Interviewer: What surface does the binder cover?

Designer: A largely nonpolar helical face and the neighboring strand edge of a bacterial stress-response A/B barrel domain-containing protein. Every structure and effect we discuss is a prediction, with no binding measurements behind it.

Interviewer: The target sequence is MVRIKLILPAPKEIPMIKHIVMFKLKDKNKENIEKVVEALKTLEGNIDVLRSTEIGVNFTESERSYDIVLITEFDNRDALNVYGPHPKHVPVVETVRSLCSVSVVVDYET

The starting design, an 89-residue minibinder, is GAARRFGDSSDASLRQVVAVARVLARYPSPLRDRFLPALMSASEDEVSRVIGDYVDSLRREYGLSAAEADRLRRDLREYRLFWKENRGV

Backbone model:
Amino acid sequence: MVRIKLILPAPKEIPMIKHIVMFKLKDKNKENIEKVVEALKTLEGNIDVLRSTEIGVNFTESERSYDIVLITEFDNRDALNVYGPHPKHVPVVETVRSLCSVSVVVDYET
Amino acid sequence: GAARRFGDSSDASLRQVVAVARVLARYPSPLRDRFLPALMSASEDEVSRVIGDYVDSLRREYGLSAAEADRLRRDLREYRLFWKENRGV
């Protein structure tokens, strides 16, 4: 059941921007999955505008499946623009580019 | 959008991005945190001014040489371009 009559009149403390990224590994194995996950974990606590992170590892196998998902939340589009080029994001990008072949992204407002 | 294939960018581009990131990491978060969203949201007509204001602030506060400032102005244009094209992380 969907509850749509939520608290709309007052400002919410809930982040307004979701940035969701899904990755495929070049060589999918437990070690490489763990390396990507550990790199993604370094984002939390190191970039002040990053309100939350969630990292998931896919457990189903199909041609349409990706291997790892990163779900991040930000207060607004300016915060997402701080995150993207943030110098502490760059080492994570290095690791992801070395281990992953492709990613896809969805950015949306909540 | 098609899925972004990694490995299509040159090692030189990523190496340059890493070098710029190290420069940005040297400076206090509030200055960088105001600059980065302005850099990313700037229109093509605004980008030179946004970069110039930031680099001029670094010169005043941290003593960048004129040569360092000139290099950083060029490198920040490429840094912006990289991140506009590489949103999938």
């Amino acid at each position: 059941m969907v509850r749509i009559k939520l608290i709309l009149p007052a400002p919410k403390e809930i982040p307004m921007i979701k940035h969701i990224v899904m990755f495929k590994l070049k060589d999918k194995n437990k070690e490489n999955i763990e390396k990507v996950v550990e790199a993604l974990k370094t984002l939390e606590g190191n970039i002040d505008v990053l309100r939350s992170t969630e990292i998931g590892v896919n457990f189903t196998e199909s041609e349409r499946s990706y291997d790892i998902v990163l779900i991040t939340e930000f207060d607004n589009r300016d915060a997402l623009n701080v995150y993207g080029p943030h110098p502490k994001h760059v080492p994570v990008v290095e690791t992801v580019r070395s281990l992953c072949s492709v990613s896809v992204v969805v950015d949306y407002e909540t | 959008g098609a899925a972004r294939r990694f490995g299509d960018s040159s090692d030189a581009s990523l190496r340059q991005v890493v070098a710029v990131a190290r420069v940005l990491a040297r400076y206090p978060s509030p200055l960088r945190d105001r600059f980065l969203p302005a850099l990313m949201s700037a229109s093509e007509d605004e980008v030179s001014r946004v970069i110039g204001d930031y680099v001029d602030s670094l010169r005043r506060e941290y003593g960048l040489s004129a040569a360092e400032a000139d290099r950083l102005r060029r490198d920040l244009r490429e840094y912006r371009l990289f991140w506009k094209e590489n949103r999938g992380v």

The first step is p.Ala3Leu + p.Leu24Val + p.Met40Gly in the binder. What do those residues touch?

Designer: Met40, in helix 2, rests on target Asn81 and Pro85, while Ala3 and Leu24 only graze the target. The combination is predicted to be severely damaging, leaving no reliable bound structure. Glycine removes a packing side chain and may loosen the helix, but the other mutations could contribute.

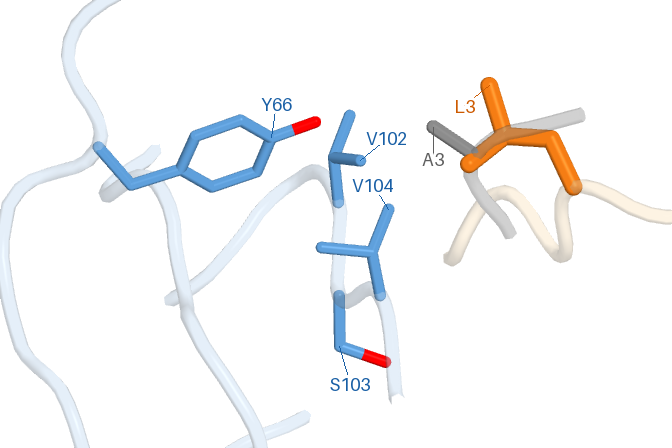
The p.Ala3Leu site near target Tyr66 and Val102 to Val104, with the old side chain gray, the new orange and target residues blue. These views use one predicted model apiece and draw its polar contacts as dashes; the description keeps to bonds found in a majority of the models.

Interviewer: What about p.Ser9Gln + p.Asn86Thr?

Designer: Both sit in loops. Ser9 has no lasting contact, and Asn86 hydrogen-bonds to target Arg97. Predicted affinity falls. Gln9 gains a hydrogen bond to Arg97, but the short, branched Thr86 hardly reaches it, and the exchange apparently doesn't pay.

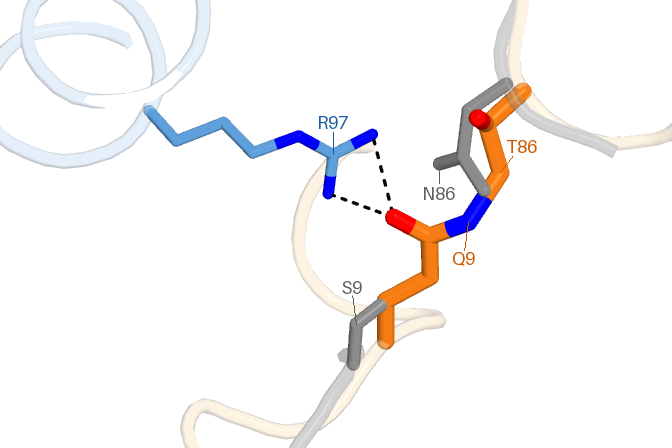
The p.Ser9Gln + p.Asn86Thr sites with target Arg97.

Interviewer: And p.Leu14Met + p.Trp83Phe?

Designer: Leu14, in helix 1, lies against target Glu94 and Arg97. Trp83, in helix 4, covers target Gly84, Pro85, His89, Val90 and Val93. The pair is predicted to be advantageous and enters the working design. Met14 meets Val93 and Glu94, while Phe83 keeps Gly84, Pro85 and Val90. Binder Tyr79 and Phe82 gain packing on target Val90 and Val93, respectively, so the smaller ring may let its neighbors settle closer.

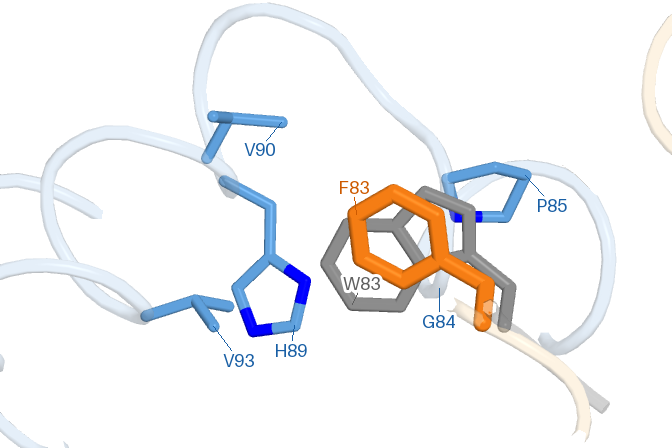
The p.Trp83Phe site with target Gly84, Pro85, His89, Val90 and Val93.

Interviewer: How does p.Leu24Arg + p.Arg32Lys + p.Tyr79Ile fare?

Designer: Leu24 brushes target Pro87. Arg32, in helix 2, leans on that proline and hydrogen-bonds to target His86. Tyr79 packs against target Pro85 and Val90 and hydrogen-bonds to the Pro85 backbone. The calculation strongly disfavors the set and finds no dependable complex. Isoleucine cannot replace tyrosine's hydroxyl, which may be part of the reason.

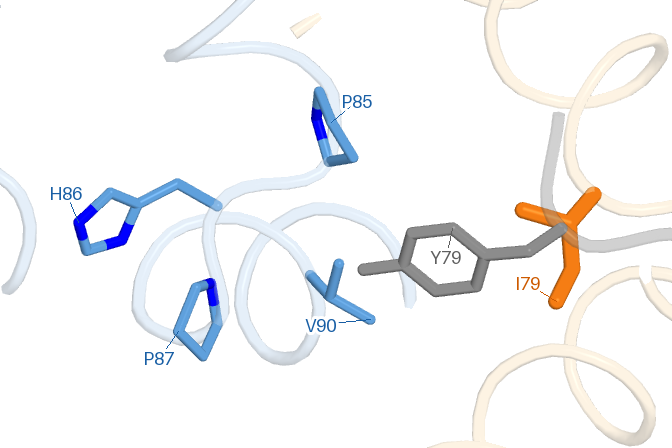
The p.Tyr79Ile site with target Pro85, His86, Pro87 and Val90.

Interviewer: Take p.Ala25His + p.Arg32Ser + p.Leu36Lys.

Designer: Ala25 and Arg32 contact target Pro87, Arg32 also bonds to His86, and Leu36, in helix 2, sits on target Pro85. This is a far poorer predicted binder, with no trustworthy placement. Serine probably lacks arginine's reach, and lysine brings charge to a nonpolar contact.

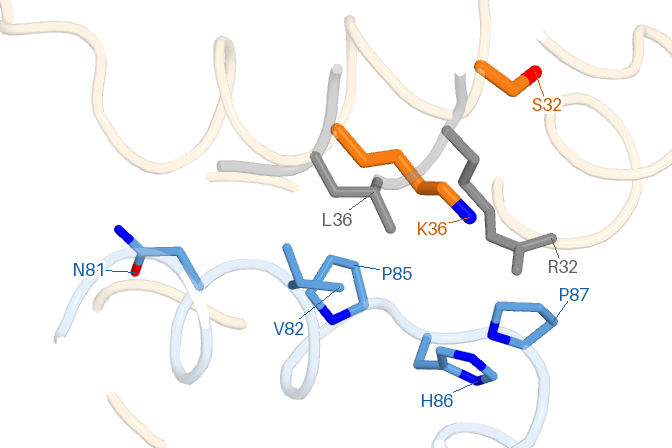
The p.Arg32Ser + p.Leu36Lys sites with target Asn81, Val82 and Pro85 to Pro87.

Interviewer: What happens with p.Met14Gln + p.Tyr79Trp?

Designer: Met14 covers target Val93 and Glu94, and Tyr79 bonds to the target's Pro85 backbone. The pair is expected to reduce affinity sharply. Polar Gln14 merely skims Arg97, while Trp79 still packs against Pro85 and Val90 but loses the hydrogen bond. Either loss could matter.

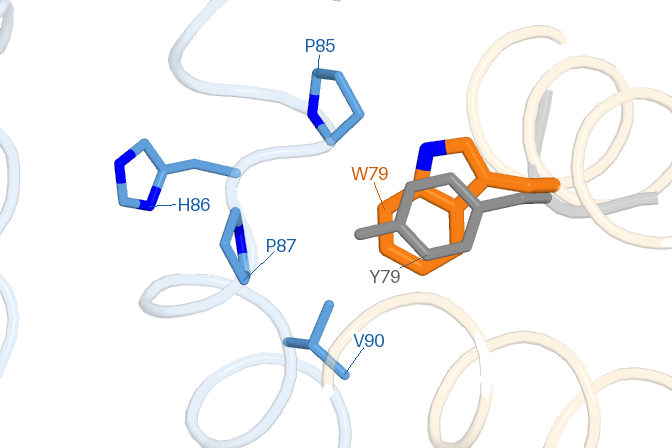
The p.Tyr79Trp site with target Pro85, His86, Pro87 and Val90.

Interviewer: And p.Tyr79Leu + p.Asn86Arg?

Designer: The old residues hydrogen-bond to target Pro85 and Arg97, respectively. The result is a poorer predicted binder. Leu79 only packs against Pro85. Arg86 forms a salt bridge with target Asp107, but binder Gly88 loses its bond to target Ser103, and binder Arg87 ends up near the like-charged Arg97. These costs seem to outweigh the bridge.

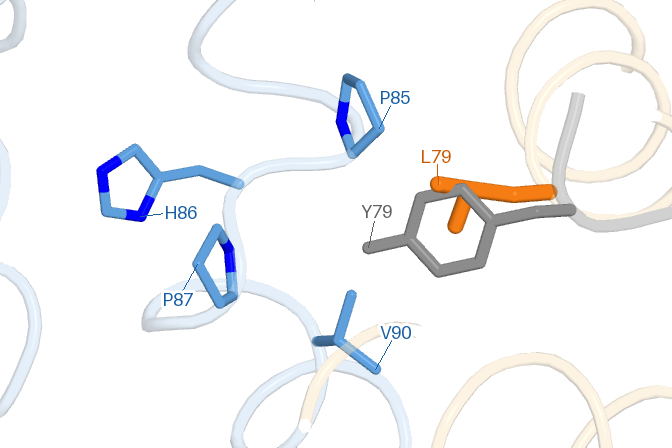
The p.Tyr79Leu site with target Pro85, His86, Pro87 and Val90.

Interviewer: What of p.Arg4Ser + p.Met40Ile?

Designer: Arg4, in the opening loop, pairs backbone to backbone with target Ser103, and Met40 contacts target Asn81 and Pro85. The mutations are predicted to be tolerated, without gain, so the working design stands. Those contacts all survive, presumably because the backbone bond needs no particular side chain and isoleucine remains hydrophobic.

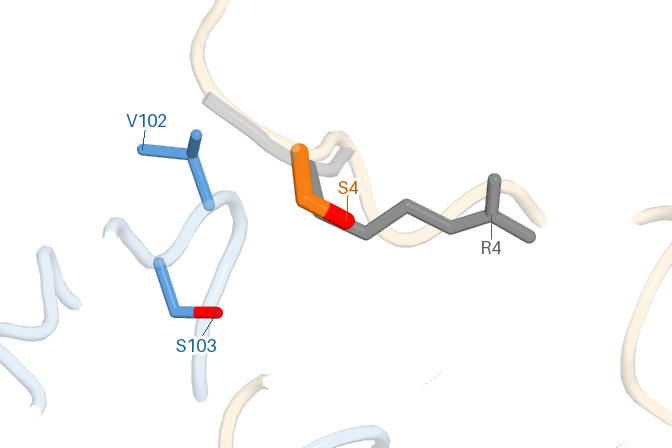
The p.Arg4Ser site with target Val102 and Ser103.

Interviewer: How about p.Phe6Ser + p.Leu36Gln?

Designer: Phe6, in that same loop, nestles among target Val96, Arg97 and Cys100 through Ser103, with a backbone bond to Ser101. Leu36 rests on target Pro85. Predicted affinity falls steeply. Gln36 keeps its packing and adds a bond to the Pro85 backbone, but Ser6 holds no lasting contact, and binder Arg4 loses its pairing with Ser103. The ring probably anchors this loop.

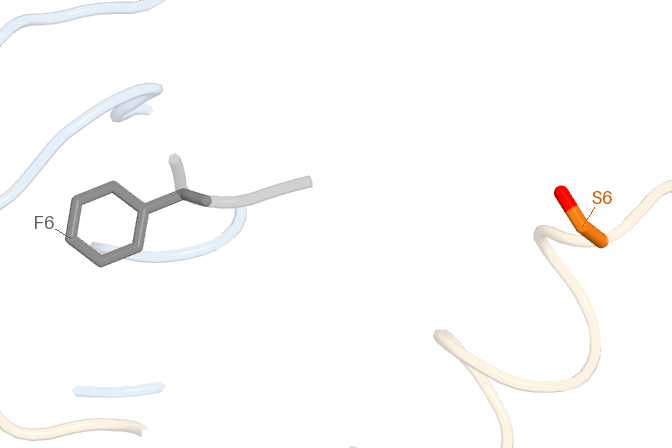
The p.Phe6Ser site, with the old binder laid onto the new pose and no target residue near enough to draw.

Interviewer: Consider p.Leu36Thr + p.Met40Leu + p.Phe82Ile.

Designer: Leu36 and Met40 share target Pro85, and Phe82, in helix 4, lies on target Val93 and Arg97. The set is predicted to be highly damaging, with no credible docking. Shorter side chains at 36 and 82 may leave gaps, though no single cause can be isolated.

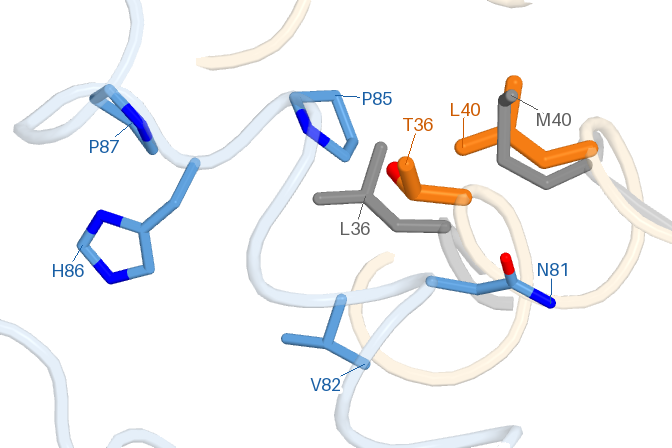
The p.Leu36Thr + p.Met40Leu sites with target Asn81, Val82 and Pro85 to Pro87.

Interviewer: And p.Gly1Arg + p.Asp33Gln + p.Phe83Leu?

Designer: Gly1 and Asp33 scarcely touch target Val104 and Val82, while Phe83 covers target Gly84, Pro85 and Val90. The calculation disfavors this step. Arg1 finds no steady partner, and Gln33 bonds to target Asp48. Leu83 loses Gly84, and binder Phe82 slips off target Val93, suggesting that a flat ring fills this space better.

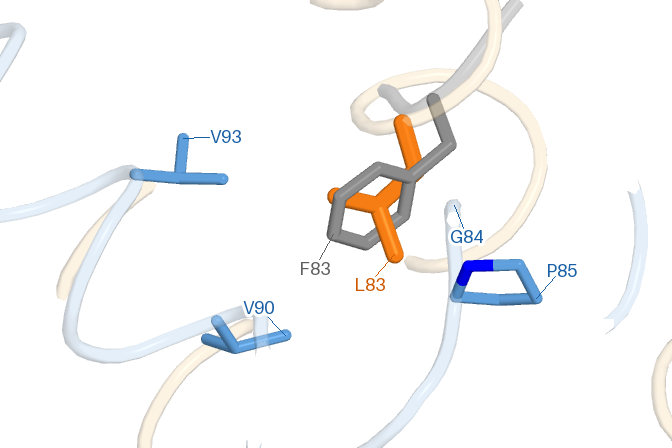
The p.Phe83Leu site with target Gly84, Pro85, Val90 and Val93.

Interviewer: What does p.Gly7Arg + p.Met14Ile + p.Val89Ile do?

Designer: Gly7 has no stable contact, and Met14 meets target Val93 and Glu94. The binder's terminal Val89 packs against target His89, Val93 and Val96, and its backbone bonds to both His19 and His89. These mutations are expected to reduce affinity. Arg7 grazes Arg97, Ile14 loses Val93, and Ile89 gains Phe23 but drops the His89 bond. Isoleucine may lack methionine's reach at 14.

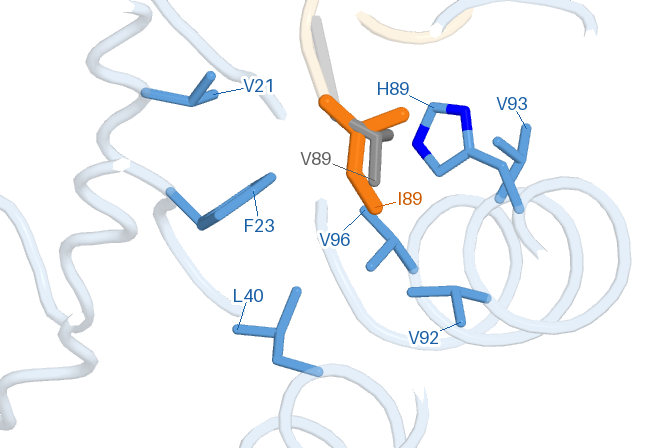
The p.Val89Ile site with target residues including Phe23, His89, Val93 and Val96.

Interviewer: What about p.Arg4Val + p.Leu36Phe + p.Pro37Gly?

Designer: Arg4 pairs with target Ser103, Leu36 touches target Pro85, and Pro37, in helix 2, sits on target Asp78 and Val82. Predicted affinity rises, and this becomes the working design. Val4 keeps the backbone bond, Gly37 makes only faint contact, and Phe36 spreads across Val82, Pro85, His86 and Pro87. Aromatic rings pack well against prolines, so that coverage plausibly helps, although the three mutations share the result.

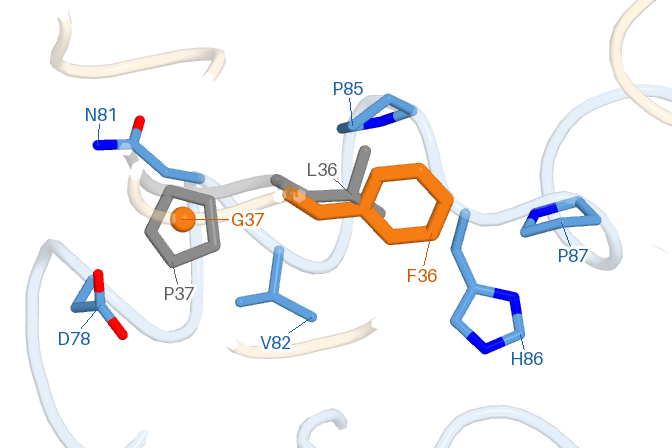
The p.Leu36Phe + p.Pro37Gly sites with target Asp78, Asn81, Val82 and Pro85 to Pro87.

Interviewer: And p.Ser9Met + p.Gly37Ala?

Designer: Ser9 lacks a steady partner, and Gly37 skims target Asp78, Asn81 and Val82. The calculation favors the pair, and both carry forward. Ala37 packs against Asp78 and may steady the helix. Met9 lies along target Arg97 and bonds to it through its backbone, while binder Asp11 gains a salt bridge to that arginine. Enclosing Arg97 more fully may help.

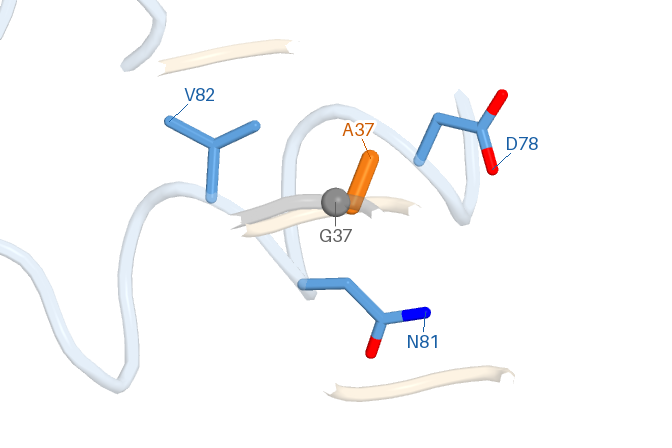
The p.Gly37Ala site with target Asp78, Asn81 and Val82.

Interviewer: How does p.Asp11Glu + p.Ala25Glu compare?

Designer: Both are in helix 1, where Asp11 bridges to target Arg97 and Ala25 now has no lasting contact. Predicted affinity is essentially unchanged, so neither is kept. Glu25 packs against target Pro87 and Lys88 and forms a salt bridge with the lysine, but Glu11 loses Arg97, as does Met9's backbone. The gains and losses may cancel.

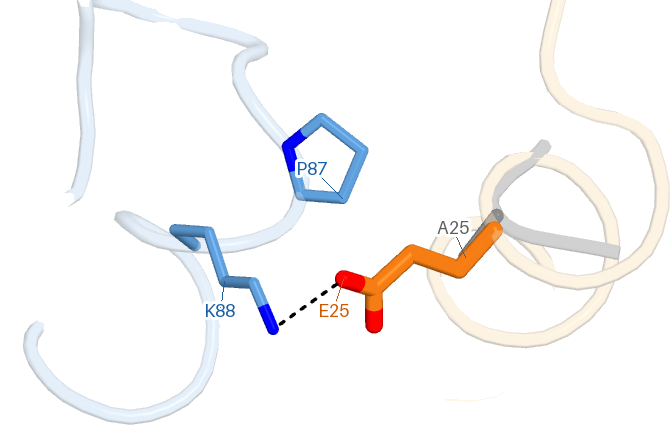
The p.Ala25Glu site with target Pro87 and Lys88.

Interviewer: And p.Phe36Val + p.Met40Ile + p.Tyr79Asp?

Designer: All three old residues contact target Pro85, with Tyr79 also bonding to its backbone. The set is predicted to be severely damaging, and no convincing complex emerges. Ile40 was tolerated earlier, so suspicion falls on the two lost rings and the added charge.

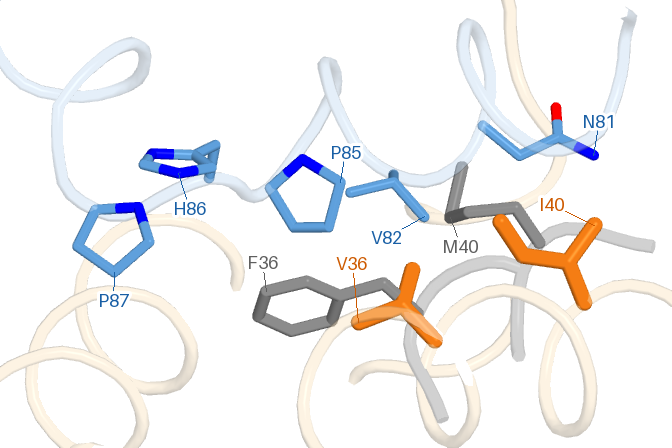
The p.Phe36Val + p.Met40Ile sites with target Asn81, Val82 and Pro85 to Pro87.

Interviewer: Which design is best overall?

Designer: The one carrying p.Arg4Val + p.Ser9Met + p.Leu14Met + p.Leu36Phe + p.Pro37Ala + p.Trp83Phe. It is a far better predicted binder than the start, with a confidently modelled interface.

Its sequence is GAAVRFGDMSDASMRQVVAVARVLARYPSPLRDRFFAALMSASEDEVSRVIGDYVDSLRREYGLSAAEADRLRRDLREYRLFFKENRGV

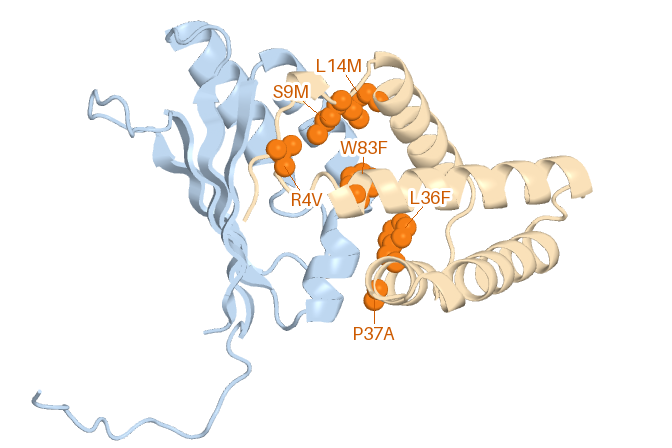
The whole final complex, with the target pale blue, the binder pale orange and side chains differing from the start as orange spheres.

Interviewer: What does this target want from a binder?

Designer: The predictions favor hydrophobic cover from target Pro85 to Val93, supplied by binder Phe36, Phe82 and Phe83, methionine at 14, and methionine or isoleucine at 40. Tyr79 adds both a ring and a hydrogen bond, and every step replacing it fares worse. Binder Phe6 appears to anchor the loop at the strand edge, where position 4 contributes its backbone and accepts varied side chains. Binder Met9 and Asp11 offer target Arg97 packing and an opposite charge, while Arg32 reaches target His86 and Val89 target His19.

Since the mutations come in groups, individual roles remain inferences. Still, the predictions argue against small or polar replacements at binder positions 6, 14 and 36, and against giving up established packing or backbone bonds for a new polar contact.